# Designing a minibinder against a Haloplanus rallus protein

The target is the alpha-D-phosphohexomutase C-terminal domain-containing protein from Haloplanus rallus.

Target sequence: MWPAETLCPDGPLAACKLAELVATNGPLADLVAEIPTYPIRRQNIEVAAPEKATLIDRVASLVTERYDASSITTLDGVRIETETGWMLIRASGTQPLVRLTAEARTDDDVERLLAEAENLVATARSEE

Starting binder sequence: HHFDEFFRQRERLLERRIDRLARRHGISPEIVREFKRILRYSVDAAKREVNDEDEAHDAWDEIYSFFSRLMHALV

Predicted starting complex, target first:
Amino acid sequence: MWPAETLCPDGPLAACKLAELVATNGPLADLVAEIPTYPIRRQNIEVAAPEKATLIDRVASLVTERYDASSITTLDGVRIETETGWMLIRASGTQPLVRLTAEARTDDDVERLLAEAENLVATARSEE
Amino acid sequence: HHFDEFFRQRERLLERRIDRLARRHGISPEIVREFKRILRYSVDAAKREVNDEDEAHDAWDEIYSFFSRLMHALV
Repeated sequence: MWPAETLCPDGPLAACKLAELVATNGPLADLVAEIPTYPIRRQNIEVAAPEKATLIDRVASLVTERYDASSITTLDGVRIETETGWMLIRASGTQPLVRLTAEARTDDDVERLLAEAENLVATARSEE
Repeated sequence: HHFDEFFRQRERLLERRIDRLARRHGISPEIVREFKRILRYSVDAAKREVNDEDEAHDAWDEIYSFFSRLMHALV
């Protein structure tokens, strides 16, 4: 007996699977069928609760120096769009950690993006 | 338990992006409407599923991933 196979597992992934399912039944179906699954990875860095907001502010300042303004979004912490994918550096709302997330077309590019995100956090911590 | 504003702000960010892409690349109004329709369903589903801020961010990252990839495929 196999566990129940779900296209929409409990939690946040169900919303994404619903989007994919709806898209495959409409005028975008052929396009969606051609989109490959991209690797996405997450990594946590322990950061004391009172330090999280200041750290995120410092990271935002650093990325302004490294990336074009049009590639940076700060609604969710600091998100940077690149030609190969995106990375996000965000403080957890409930836990004493900062989360790094990266998505890209290849595992190698995800690893490069996570390393860059980790470097930004390390630099922000060491300079202040 | 109510993440309405959280998801509304993020939904509008993607809506603005597809509108800009459509102007730049001539994407048809029908495709833009379908993009936004699917996005709304996804946002509404996520609002019902999430129980805390971390779950809301995780759900949004997955939604963002799908629609970002879809936008890349449209151009």

All structures and binding outcomes here are computational predictions, not measurements.

## 1. R10Q and I63F

Per the model, R10Q with I63F probably impairs recognition of the target, so the starting design remains the parent. In binder helix 1, R10 forms a salt bridge with target D76, which neutral glutamine cannot keep. In helix 3, F63 gains packing against target A15 and C16. The lost charge pair may outweigh that gain, though neither change is tested alone.

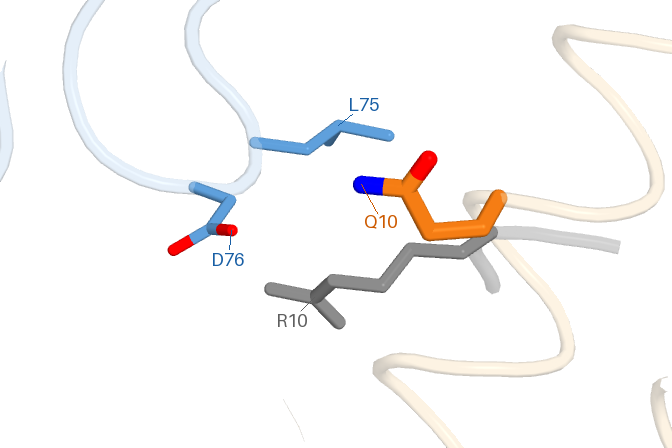
R10Q beside target L75 and D76, with the old side chain gray, the new one orange and target residues blue. In every panel, a dashed line is a polar contact in that particular model; some don't hold up in repeat predictions, and the text doesn't count them.

## 2. R17H and E34V

The R17H and E34V changes compromise predicted affinity and are dropped. The shorter histidine loses the salt bridge to target E81. In binder helix 2, valine keeps contact with target L28 but gives up P27. The binder also shifts position, so the cost may be spread across the interface.

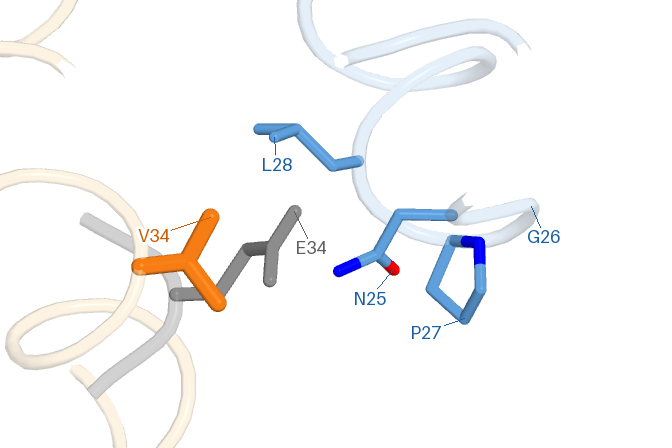
E34V beside target N25, G26, P27 and L28.

## 3. D61F and F66M

Within the binder, D61F and F66M together decrease modelled affinity, and the parent stays. F61 trades a salt bridge with target R79 for packing against D76, R79 and L88. M66 retains target A19 but loses E20 and V32, which the aromatic ring reaches. The new packing apparently fails to repay these losses in helix 3.

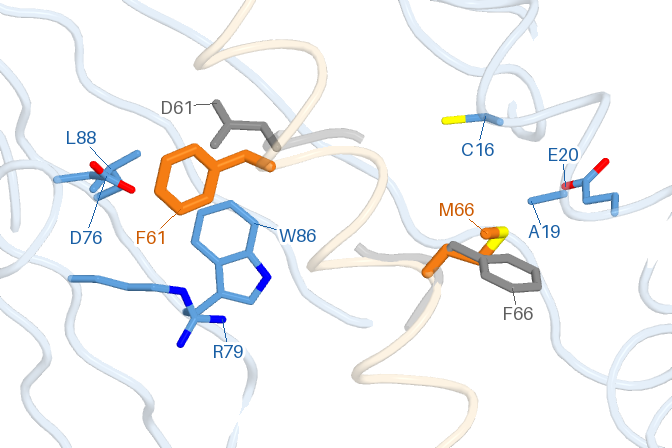
D61F and F66M among target C16, A19, E20, D76, R79, W86 and L88.

## 4. D58E

With D58E, the binder is expected to bind about as tightly, and the parent is kept. Glutamate preserves the charge in helix 3 but loses the salt bridge to target R99 and only grazes P12. Binder F66 picks up target C16, which may compensate.

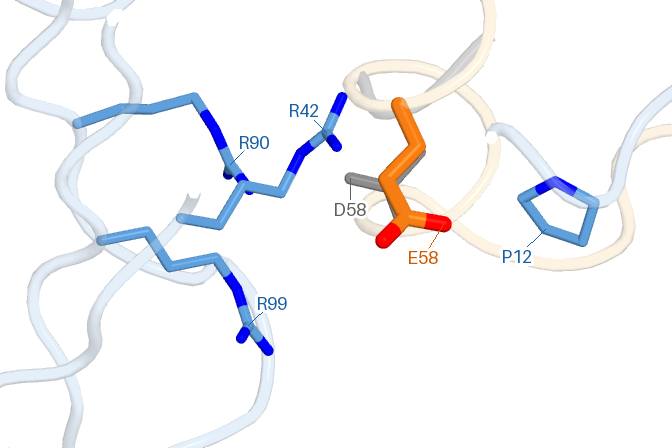
D58E with target P12, R42, R90 and R99.

## 5. E34D and R69K

Carrying E34D and R69K, the binder is predicted to bind the target more readily, and this mutant becomes the parent. D34 still rests against target P27 and L28 and adds a hydrogen bond to the L28 backbone. Its shorter side chain plausibly places the carboxylate better against this loop.

In helix 3, K69 loses arginine's hydrogen bond to the target P36 backbone but keeps the E103 salt bridge and the packing against I35 and Y38. Elsewhere, binder R37 and D54 gain hydrogen bonds while helix 1 loses some contacts. Neither change can be credited separately.

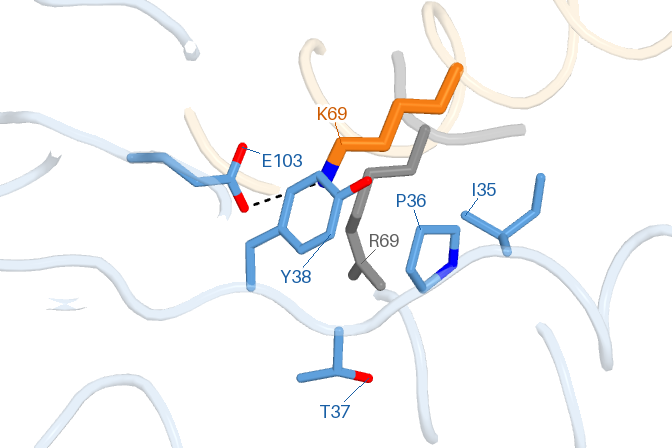
R69K with target I35, P36, T37, Y38 and E103.

## 6. E62F and L74K

Once E62F and L74K are made, the modelled grip is far looser than the parent's, and both are discarded. In the new parent, binder E62 lies against target I40 and pairs with R42. Phenylalanine abandons both for target L13 and C16. K74 still touches target L31 but brings a charge to a hydrophobic contact. Either change could be costly.

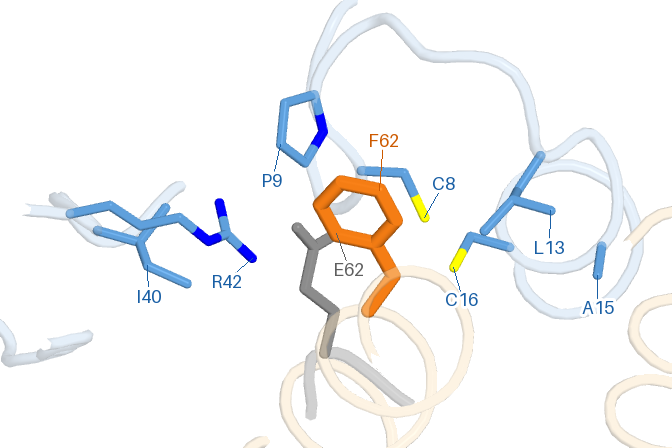
E62F with nearby target residues, including L13, C16, I40 and R42.

## 7. Y41L and L70W

Per the model, Y41L with L70W probably impairs recognition severely, so neither is kept. L41 loses tyrosine's contact with target V22. Binder L70 fits against target L31, V32 and I35, whereas tryptophan retains only I35. The binder shifts and loses contacts with target P27 and L28, suggesting that the large ring may not fit.

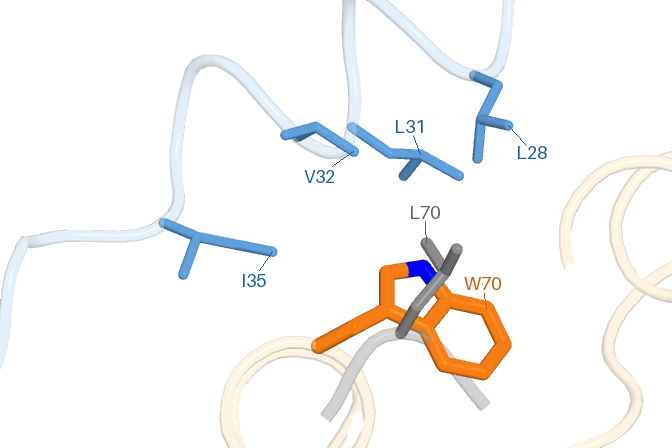
L70W with target L28, L31, V32 and I35.

## 8. S65K and L74M

The S65K and L74M changes greatly compromise predicted affinity, and the parent stands. In the parent, S65 sits against target W86 and hydrogen-bonds to E103, while binder L74 touches target L31. The model cannot place this mutant reliably, so its contacts are unknown. Lysine may be too long for serine's site, but that is an inference.

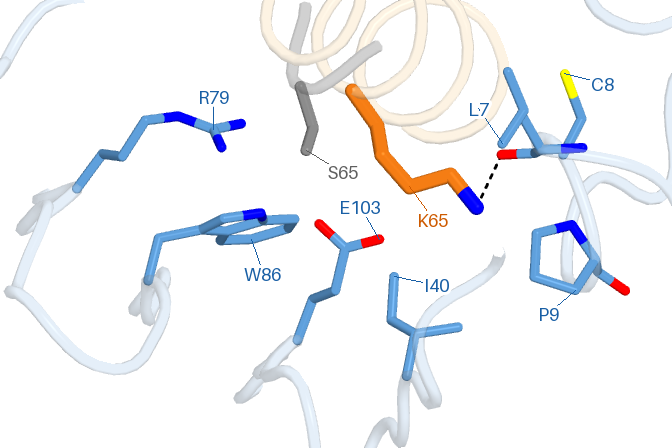
S65K with nearby target residues, including I40, R79, W86 and E103.

## 9. D34G and L74I

Within the binder, D34G and L74I decrease computed affinity and are set aside. Glycine has no side chain to hydrogen-bond with the target L28 backbone, and the packing against P27 disappears too. I74 still meets target L31. The contacts point toward position 34, where glycine may also destabilize helix 2, although this mutant does not isolate it.

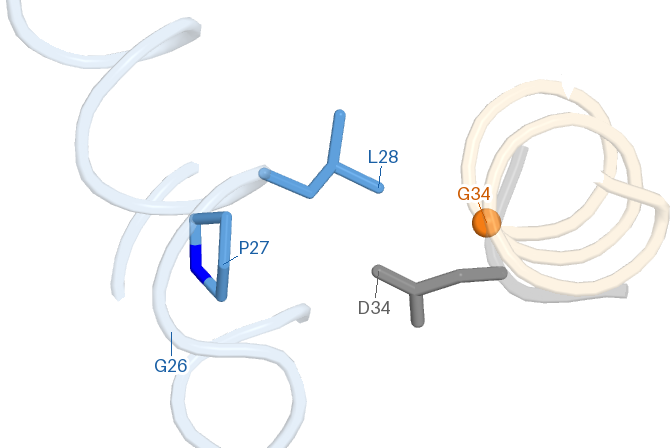
D34G beside target G26, P27 and L28.

## 10. Y41F and E49Q

With Y41F and E49Q, binding is expected to be about as tight, and the parent is unchanged. F41 meets target V22 as tyrosine does, suggesting that the hydroxyl is dispensable. Binder E49 has no lasting contact in this parent, and glutamine only brushes target G11 and P12.

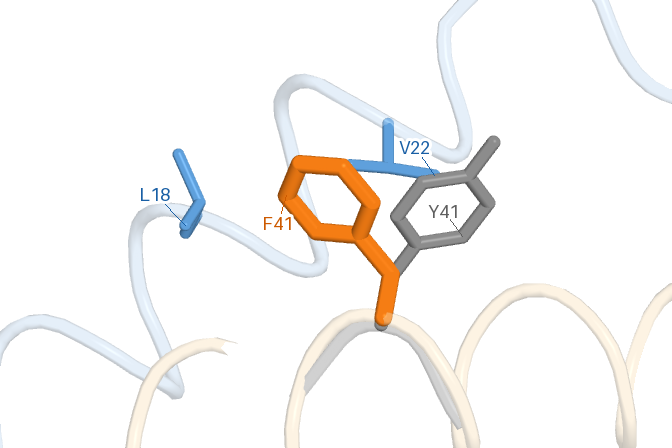
Y41F with target L18 and V22.

## 11. E62D

Carrying E62D, the binder is predicted to bind much as before, and the change is not adopted. Aspartate loses packing against target I40 but preserves the salt bridge with R42. Together with mutant 6, this suggests that charge matters more than length at binder position 62.

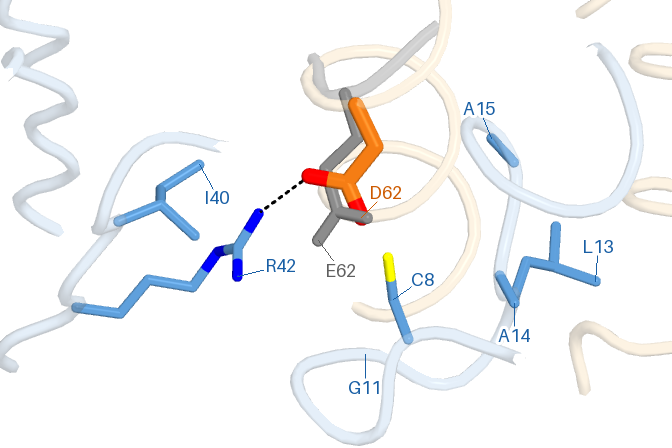
E62D with nearby target residues, including L13, I40 and R42.

## 12. F66V and L74M

Once F66V and L74M are made, the binder is predicted to grip more loosely than the parent, which stays. Binder F66 spans target C16, A19, V32 and I35, while the smaller valine reaches only C16. Methionine at binder position 74 meets target L28 instead of L31. As in mutant 3, removing the ring leaves less hydrophobic surface covered, a plausible contributor to the loss.

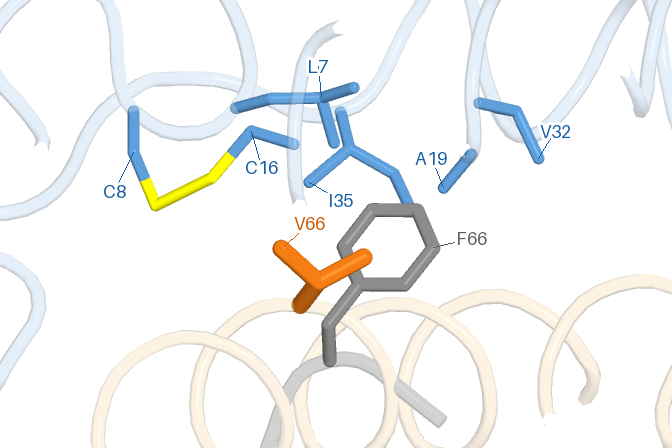
F66V with target L7, C8, C16, A19, V32 and I35.

## 13. L13R

Per the model, L13R probably leaves recognition intact, and the parent is retained. From helix 1, arginine packs against target L75, which leucine hardly reaches. Binder L70 meanwhile loses target I35, so the two effects may cancel.

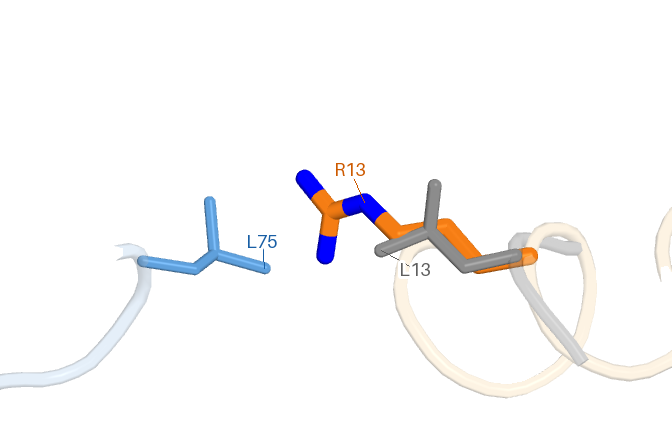
L13R beside target L75.

## 14. R37T

The R37T change spares predicted affinity but is not carried forward. Threonine loses arginine's hydrogen bond from helix 2 to the target V22 backbone. That bond seems either to contribute little or to be offset by new packing, such as binder D34 against target G26.

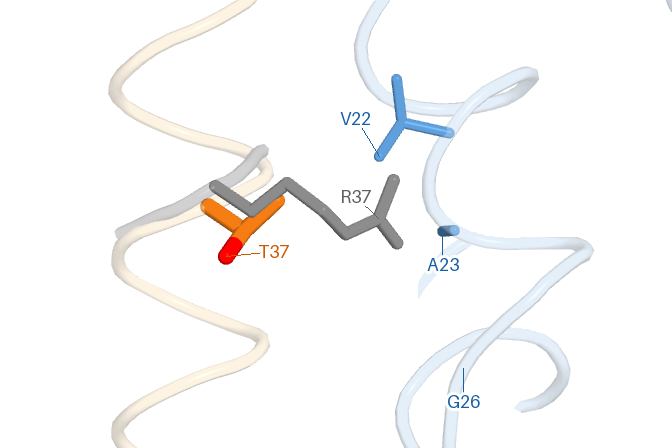
R37T with target V22, A23 and G26.

## 15. V43L

Within the binder, V43L increases predicted affinity, and it joins E34D and R69K in the parent. Neither valine nor leucine at this helix 2 position keeps a contact with the target. Elsewhere, binder D34 gains packing with target G26, and binder D54 loses packing with target R99. These contacts do not clearly explain the gain. Leucine favors helices more than valine does and may help support the binder's fold.

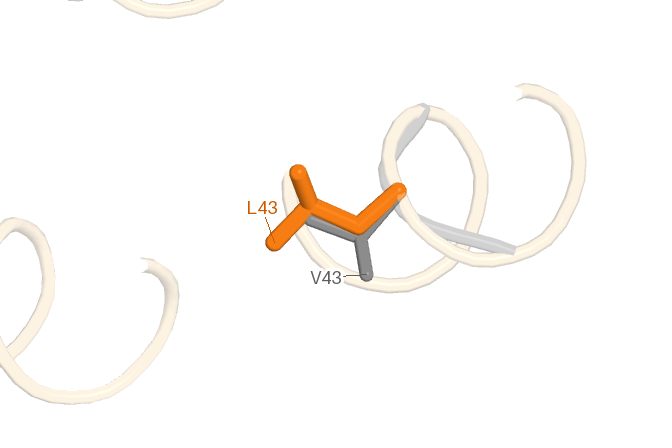
V43L, with no target residue close enough to be drawn.

## 16. F35Y and A73R

With F35Y and A73R, the binder is expected to bind less tightly, and both are dropped. Either ring at binder position 35 only skims the target. A73 sits against target L31, whereas arginine reaches target E34 and I35, forming a salt bridge with the former. The binder shifts and helix 2 loses contacts with target P27 and L28, which may cost more than the new bridge supplies.

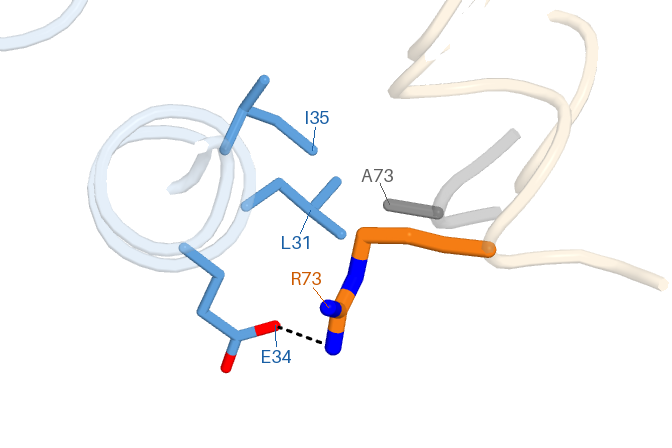
A73R with target L31, E34 and I35.

## 17. Y41V and E62D

Carrying Y41V and E62D, the binder is predicted to bind less readily, so the parent stays. D62 keeps the salt bridge to target R42 but loses packing with P12 and I40. Because E62D alone is neutral in the previous parent, suspicion falls on Y41V. Yet V41 retains target V22 and adds L18, so its contacts do not explain the loss. Valine's lower helix propensity is one possibility.

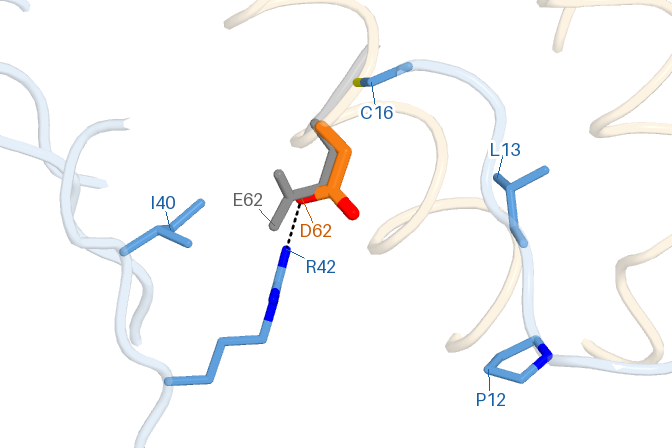
E62D with target P12, L13, C16, I40 and R42.

## 18. Y41V and D61L

Once Y41V and D61L are made, the computed grip is looser than the parent's, and neither is kept. V41 again touches target L18 and V22. L61 packs against target W86, L88 and T101, which aspartate only grazes. However, binder S65 loses target W86, and binder D58 loses its backbone hydrogen bond to target R42. Since Y41V is also present, the effect of D61L remains uncertain.

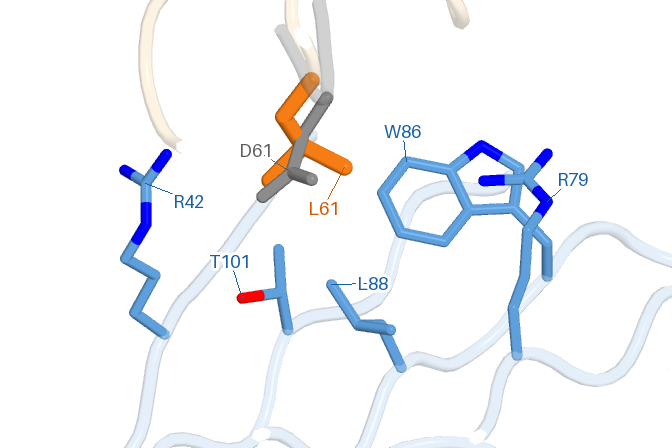
D61L with target R42, R79, W86, L88 and T101.

## 19. L13R and E15R

Per the model, L13R with E15R probably leaves recognition intact, and the parent is kept. R13 again reaches target L75, while binder position 15 makes no stable contact with either charge. This part of helix 1 appears tolerant of change.

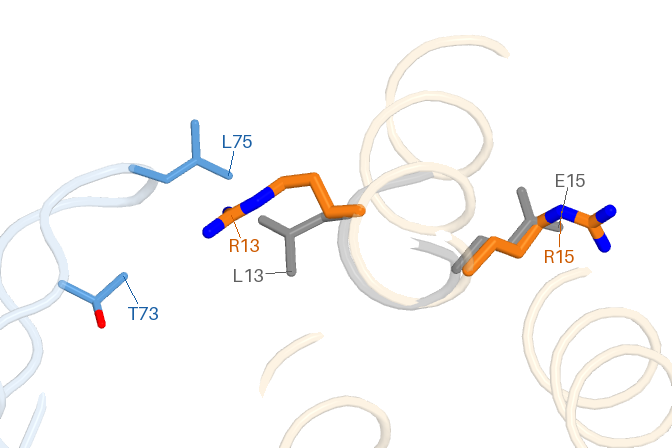
L13R and E15R with target T73 and L75.

## The resulting design and what the target wants

The best design is mutant 15, which carries E34D, V43L and R69K. It is predicted to bind far better than the starting design, with a confidently modelled interface.

Final binder sequence: HHFDEFFRQRERLLERRIDRLARRHGISPEIVRDFKRILRYSLDAAKREVNDEDEAHDAWDEIYSFFSKLMHALV

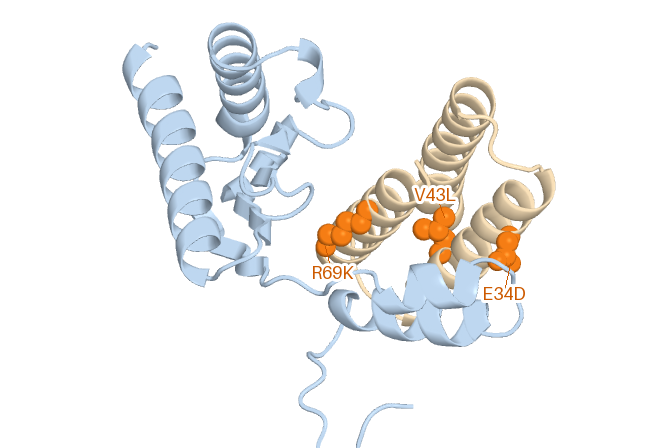
The final complex, with the target pale blue, the binder pale orange and side chains that differ from the start as orange spheres.

The predictions favor an interface carried by binder helices 2 and 3. In helix 2, they favor aspartate at 34 against the target's G26 to L28 loop, and an aromatic ring at 41 against target V22, with binder I38 packing nearby. Leucine at 43 helps without a steady target contact and is the only gain traced to a single change.

In helix 3, acidic residues at 54, 58 and 62 face target R90, R99 and R42, and either acid appears acceptable at 62. Small, polar S65 and positive K69 both engage target E103. Binder F66, L70, A73 and L74 cover the hydrophobic surface formed by target C16, L31, V32 and I35. Helix 1 adds a salt bridge from R10 to target D76.

The predictions argue against removing the charge at binder position 10 or 62, placing glycine or valine at 34, or losing the rings at 41 and 66. They also disfavor bulkier residues at 65, 70 and 73, and lysine at 74. These cautions all come from paired changes, so each is provisional. Several mutants gain contacts yet lose predicted affinity, so a new contact is best judged alongside whatever it displaces.